# Minibinder mutations at the surface of a ribonuclease P protein

Target, the ribonuclease P protein component from Bacteroidales: MAYPWRVVWSVNPHRPEVAQFLISVPKKRLRHAVDRVQMRRRCREAYRLSRHLLPSPCPGIDIAFIYVADAVTPYPKTLRAMTKMLSSISQAVLPR

Starting binder, 90 residues: QEEEEYTSEELKKLAREIIEEVEEEIEDGDEDDSQALKVLKYMAEMLLLNYEAEEEKGSEEAEKAYEKFQEAINLLLEILESGDFEVYQQ

Predicted complex (target, then binder):
Amino acid sequence: MAYPWRVVWSVNPHRPEVAQFLISVPKKRLRHAVDRVQMRRRCREAYRLSRHLLPSPCPGIDIAFIYVADAVTPYPKTLRAMTKMLSSISQAVLPR
Amino acid sequence: QEEEEYTSEELKKLAREIIEEVEEEIEDGDEDDSQALKVLKYMAEMLLLNYEAEEEKGSEEAEKAYEKFQEAINLLLEILESGDFEVYQQ
């Protein structure tokens, strides 16, 4: 839960570090392609700025981000959501 | 019926069905499409394995794991139904 995004992730023992993530911005949420492109770009930028929250070295993981708002939302909301999601994943991956 | 979100067994069956459908799409798809689908398939496989392990630990652990598993599977279905997903590196 990290409005306007949600996340599903899993450990992947064959994965190089946390380099793989997937972004989904469904047409039912944002009908205009330009808006979907914008939100994907914002998600990628937020990830780049926040990936330091994940351990280094990190076990291999796959992450999927899904946009769940019905309108374009301001970038700061995406950045805050990304921080929250990656912090949560980091805590779960760092067992001890 | 009687079962609200329907049983743990039904969720596990759904996860296996997702895996099978994704495998079929990988076989039919292009190389680029298969990369994203492989990620989704592996995620479903690992979510199922993790849920099964947590289910064995007991009722409190199983309930928390069930909620997470149900949410994750529903999100994977939403991604697959949308057809709008791209894989990125770094």

The site spanned the target's strands, which present hydrophobic V8, L22 and I66, and a basic flank including K27, K28, R29, R40 and R44. Binder helices 2 and 3 lay across the strands, and the binder's C-terminal strand paired with target F21 and I23. Nothing was measured: all structures and binding outcomes were computed.

Each round mutated the parent sequence, the best binder up to that point.

## Round 1: V39->Y + M43->L + D84->Y

V39->Y + M43->L + D84->Y was predicted to give a poorer binder than the parent sequence and was dropped. In helix 2, Y39 added hydrogen bonds to the target backbone, while L43 lost target D62 and A64. Loop residue Y84 hydrogen-bonded to target R40 but gave up the aspartate's salt bridges to R36 and R40, a plausible cost.

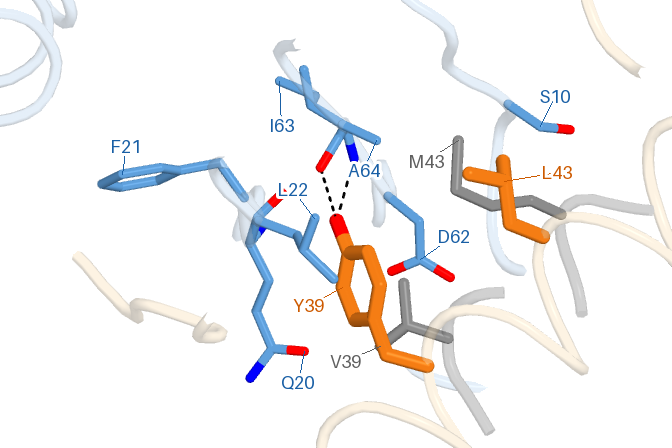
M43->L and V39->Y near target Q20, L22 and D62, with old side chains gray, new ones orange and target residues blue. The close-ups each come from a single predicted structure, whose polar contacts are dashed; the description keeps to bonds found in a majority of the models.

## Round 2: E71->K + A72->L + I79->V

In the complex, E71->K + A72->L + I79->V was predicted to reduce affinity sharply and was discarded. No reliable binding mode emerged. These helix 3 mutations changed E71, salt-bridged to target R6, into a like charge, enlarged A72 beside target V8 and shortened I79 over target I66. Repulsion was one possible cause.

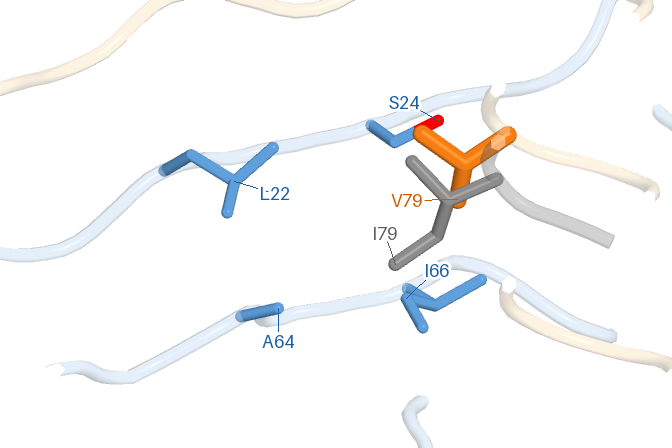
I79->V beside target L22, S24 and I66.

## Round 3: V22->A + M43->L

The V22->A + M43->L variant was expected to bind about as strongly as the parent sequence, which stayed. Position 22, in helix 1, lay outside the interface. L43 kept target V8, W9 and D62 and exchanged A64 for S10, suggesting that leucine could replace methionine.

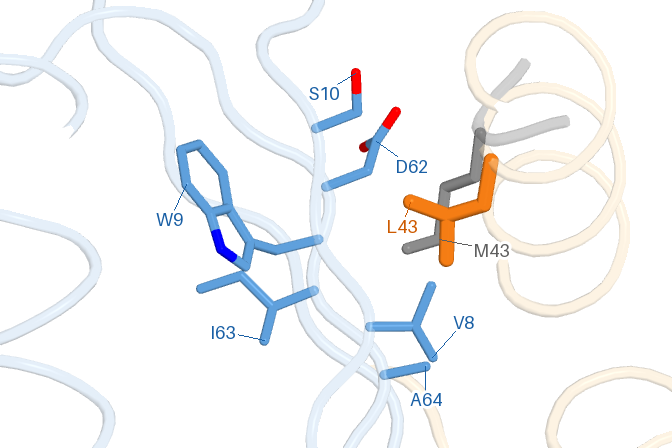
M43->L near target V8, W9 and S10.

## Round 4: L40->A + E78->L

The computed binding outlook for L40->A + E78->L was negative, and the pair was rejected. The complex could not be modelled reliably. L40 in helix 2 had covered target L22, and E78 in helix 3 had formed salt bridges with target K28 and R29. Losing either the hydrophobic bulk or the charge could have mattered.

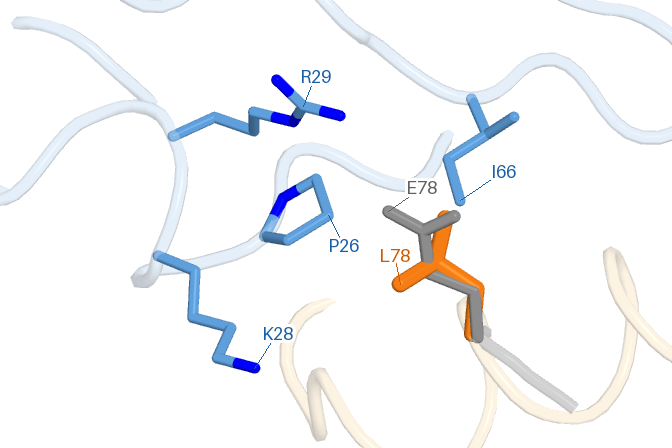
E78->L near target P26, K28 and R29.

## Round 5: S82->D + V87->I

Bearing S82->D + V87->I, the binder was predicted to bind more strongly and became the parent sequence. In helix 3, D82 kept serine's contact with target P26 and added hydrogen bonds and a salt bridge to K27. In the strand, the longer I87 reached target L22 as well as Q20. Either gain may have outweighed binder D84's lost bonds to target S24 and R36.

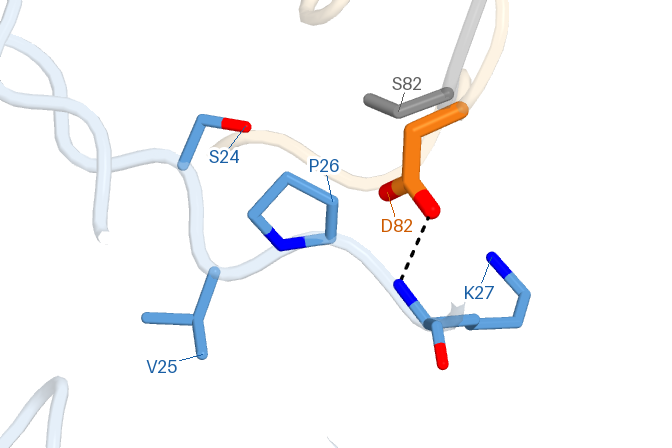
S82->D beside target P26 and K27.

## Round 6: Y42->W + L76->A + Y88->D

Predicted affinity fell steeply after Y42->W + L76->A + Y88->D, and the set was abandoned. The placement of the binder became uncertain. Y42 in helix 2 had touched target H14, and L76 in helix 3 had grazed V8. Strand residue Y88 had rested against target F21, I23 and R44, a largely nonpolar surface that aspartate would probably cover poorly.

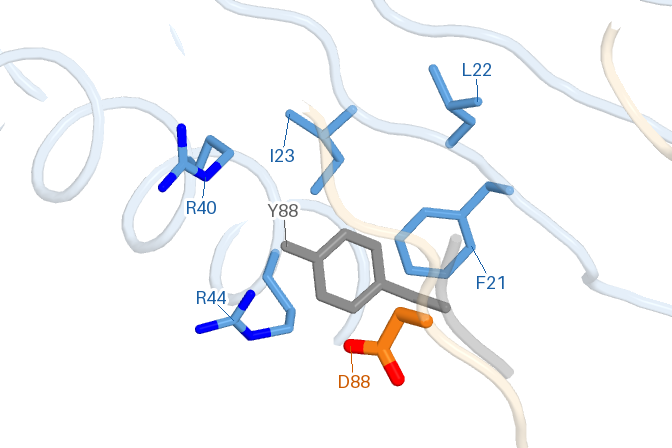
Y88->D near target F21, I23 and R44.

## Round 7: E3->F

E3->F was predicted to make a better binder than the parent sequence and was carried forward. The glutamate in this N-terminal loop had no persistent target contact, and phenylalanine only brushed target R6. The contacts did not explain the gain.

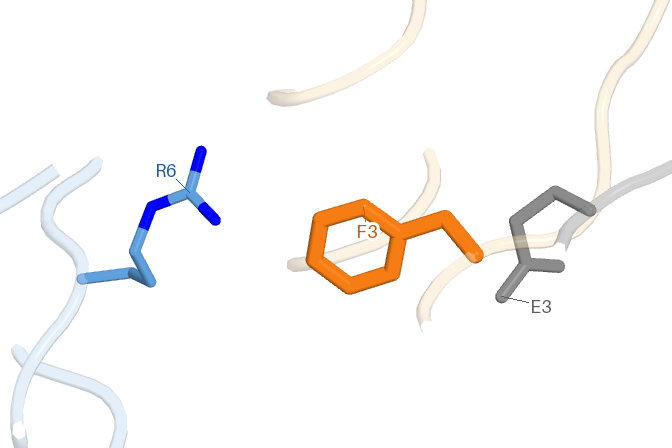
E3->F near target R6, with the old binder superposed on the new pose.

## Round 8: Q90->N

Q90->N was computed to be affinity-neutral and was not kept. The terminal glutamine's backbone had hydrogen-bonded to target Y47, whereas the shorter asparagine only skimmed V18, A19, Y47 and R51. That bond appeared dispensable.

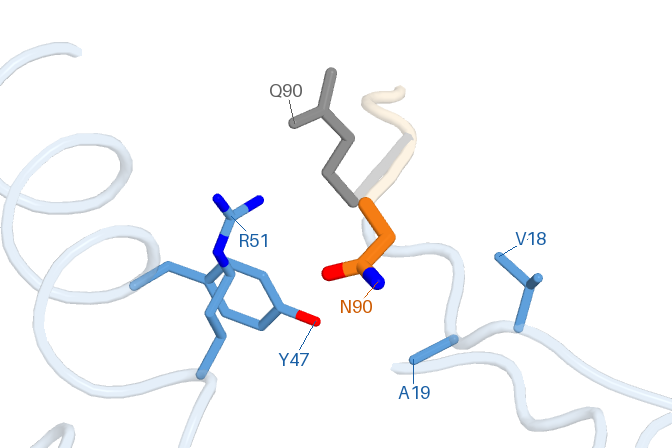
Q90->N near target A19, Y47 and R51.

## Round 9: M43->L + M46->Q + Y88->H

The M43->L + M46->Q + Y88->H variant was predicted to bind more strongly and replaced the parent sequence. L43 traded target I63 and A64 for W9 and S10. Further along helix 2, position 46 moved from target P13 to S10, a polar neighbor suited to glutamine. H88 preserved tyrosine's contacts, including backbone pairing with target F21. No single mutation could be credited.

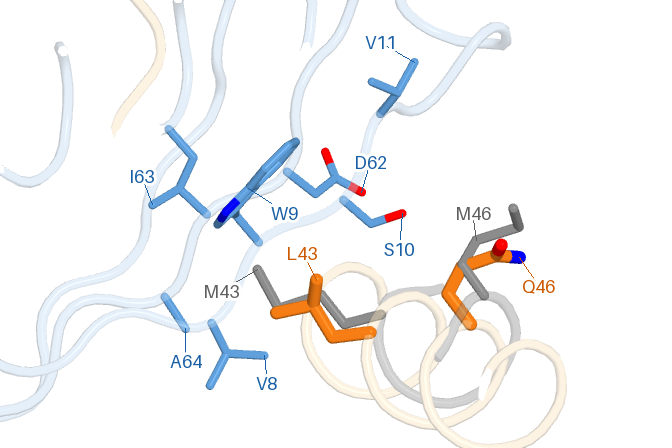
M43->L and M46->Q near target V8, W9 and S10.

## Round 10: L43->I + D84->R

For L43->I + D84->R, the predicted binding outlook was strongly negative, and neither mutation was retained. D84, by then salt-bridged to target K27, became a positive charge beside that lysine and presumably repelled it. I43 exchanged target S10 for I63, and its branching near the backbone may also have fitted the helix less well.

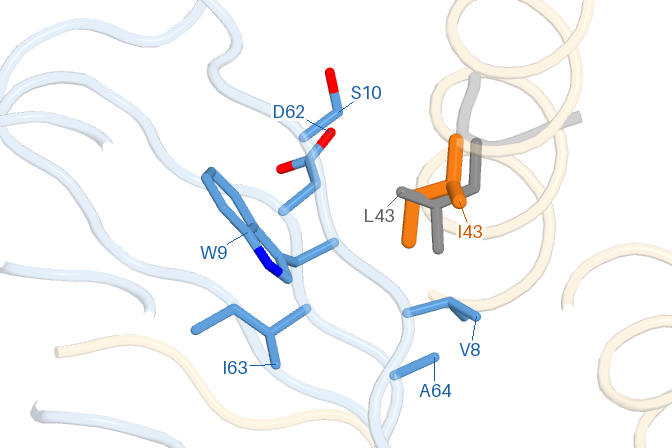
L43->I near target V8, S10 and I63.

## Round 11: E25->K + Q89->S + Q90->N

With E25->K + Q89->S + Q90->N, the binder was expected to bind more strongly, and all were adopted. Position 25 in helix 1 remained away from the target. S89 lost glutamine's contact with target V18. N90 left target Y47, kept backbone pairing with A19 and added a hydrogen bond there, possibly securing the strand's end. Since Q90->N alone had seemed neutral, any benefit from it likely depended on context.

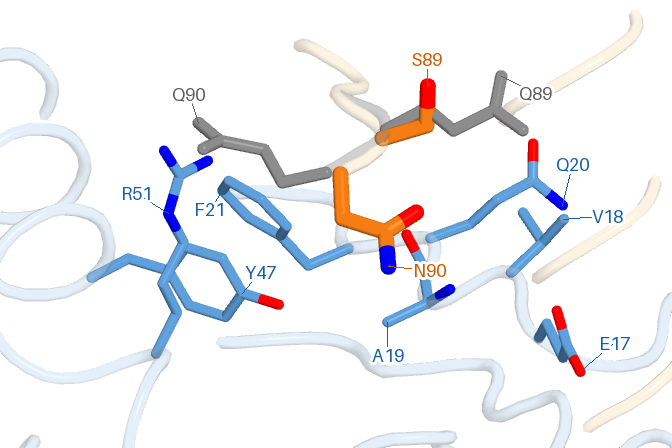
Q90->N and Q89->S near target V18, A19 and Y47.

## Round 12: D28->G + Y42->N + I79->V

Modelled affinity was about unchanged after D28->G + Y42->N + I79->V, so the parent sequence stood. Position 28 in helix 1 did not engage the target. N42 covered less of target S10 and V11 than tyrosine but hydrogen-bonded to D62, perhaps compensating. The smaller V79 lost target L22 while retaining S24 and I66.

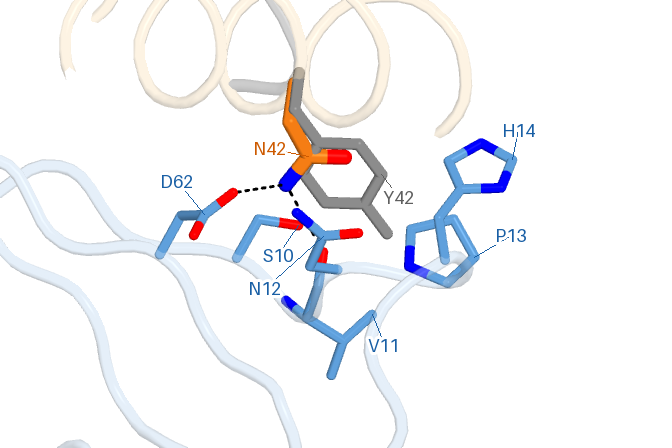
Y42->N near target V11, N12 and D62.

## Round 13: Y42->N

Y42->N alone was predicted to be on par with the parent sequence and was set aside. Asparagine kept the hydrogen bond to the backbone of target V11 and again bonded to D62. A small polar side chain apparently served as well as the aromatic ring.

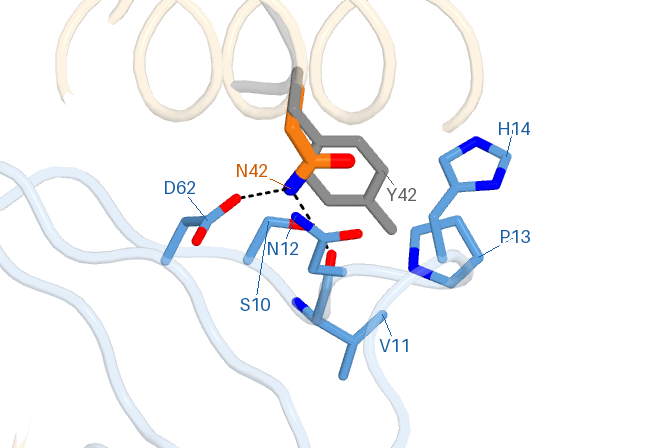
Y42->N beside target S10, V11 and D62.

## Round 14: K68->H

K68->H was predicted to be an affinity-neutral change and was not adopted. Neither side chain at this helix 3 position made lasting contact with the target, consistent with the outcome.

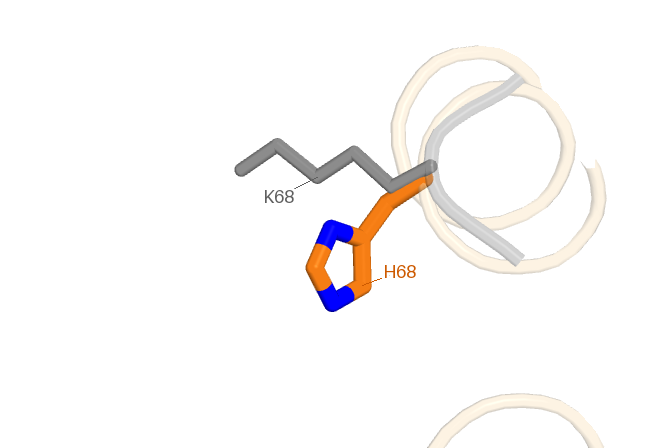
K68->H, with no target residue close enough to be drawn.

## Round 15: Q35->R + A36->E + E71->D

The Q35->R + A36->E + E71->D variant was expected to bind far less strongly and was discarded. In helix 2, R35 lost glutamine's light contacts with target R15 and Q20, and E36 put a charge near hydrophobic target L22. D71 stayed acidic but lost the salt bridge to target R6, likely because it was too short. Binder D84 also lost its bridge to target K27.

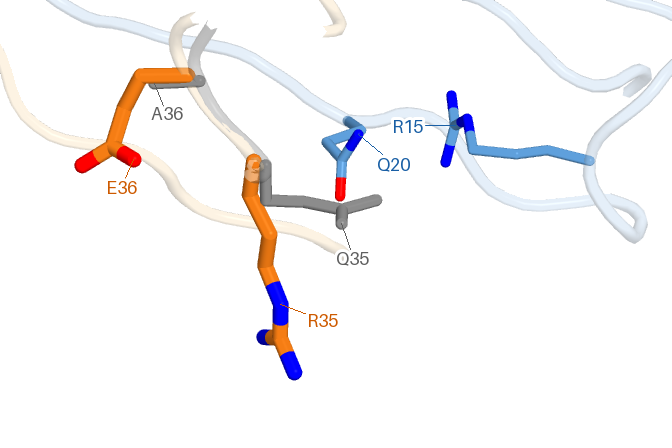
Q35->R and A36->E near target R15 and Q20.

## Round 16: Q46->M + D82->S + H88->Y

The modelled outlook for binding with Q46->M + D82->S + H88->Y was negative, and these reversions were rejected. M46 and Y88 matched the contacts of the residues they replaced. S82, however, kept only target P26, and binder D84 shifted toward target S24 and V25. Both acids' bridges to target K27 thus disappeared, the most plausible cause.

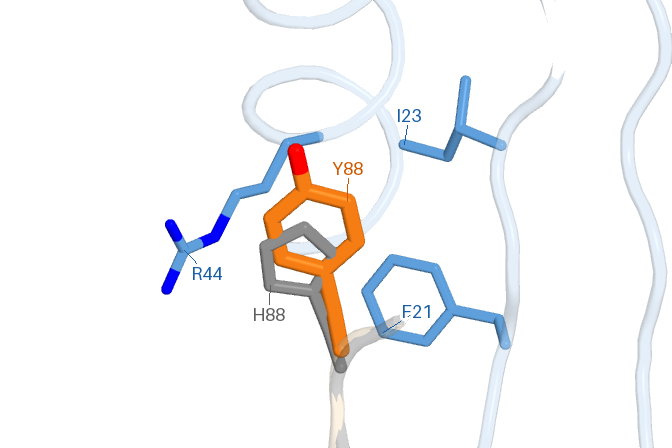
H88->Y beside target F21, I23 and R44.

## Round 17: F85->I + E86->D + I87->L

Carrying F85->I + E86->D + I87->L, the binder was predicted to bind less strongly, so the parent sequence remained. Loop residue I85 still met target L22. Strand residue D86 gained a salt bridge to target R40 but lost side-chain contact with I23. L87 and binder I79 both loosened from target L22, suggesting that the added bridge could not offset poorer hydrophobic packing.

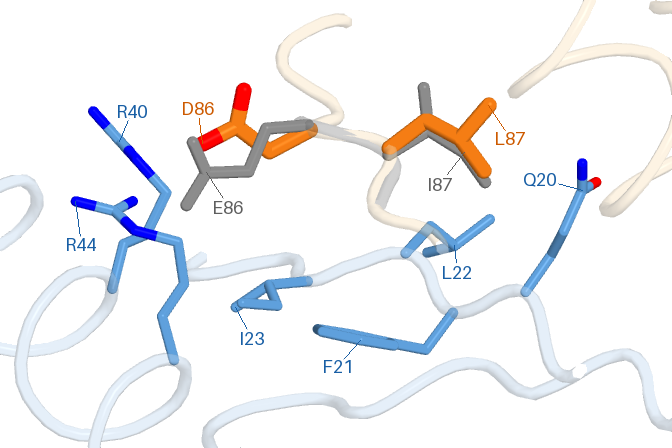
E86->D and I87->L near target L22, I23 and R40.

## Round 18: Y42->N + Q46->M + I79->V

Expected affinity after Y42->N + Q46->M + I79->V was essentially unchanged, and the set was not kept. N42 again hydrogen-bonded to target D62, M46 touched P13 as well as S10, and V79 lost L22. This tolerance suggested that the loss in round 16 came from position 82 or 88.

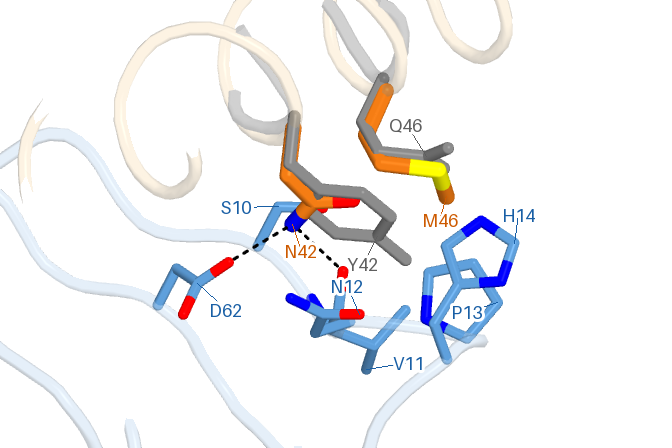
Y42->N and Q46->M near target S10, P13 and D62.

## Final design

The best design came from round 11 and combined E3->F + E25->K + M43->L + M46->Q + S82->D + V87->I + Y88->H + Q89->S + Q90->N. It was predicted to bind far better than the starting binder, with a confidently modelled interface.

Final sequence: QEFEEYTSEELKKLAREIIEEVEEKIEDGDEDDSQALKVLKYLAEQLLLNYEAEEEKGSEEAEKAYEKFQEAINLLLEILEDGDFEIHSN

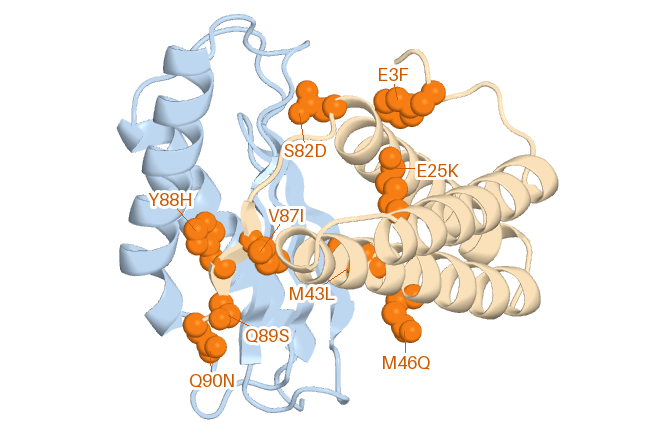
The final complex, with the target pale blue, the binder pale orange and side chains that differ from the start as orange spheres.

## What the target wants from a binder

The predictions favored a hydrophobic center: binder L43 and L75 over target V8, and L40, I79, F85 and I87 around target L22. They favored acids facing the basic rim, with binder E71 reaching target R6, E78 reaching R29, D82 and D84 at K27, and E86 at R44. Binder positions 86, 88 and 90 paired through the backbone with target I23, F21 and A19, with a ring retained at 88. Binder positions 42 and 46 accepted either polar or more hydrophobic side chains.

Most mutations were tested in groups, so individual roles remain inferences. The predictions disfavored sets that removed or reversed the binder's charge at 71, 78, 82 or 84, shortened E71, placed an acid at 36 or 88, or loosened the packing around target L22 at binder position 40 or 87.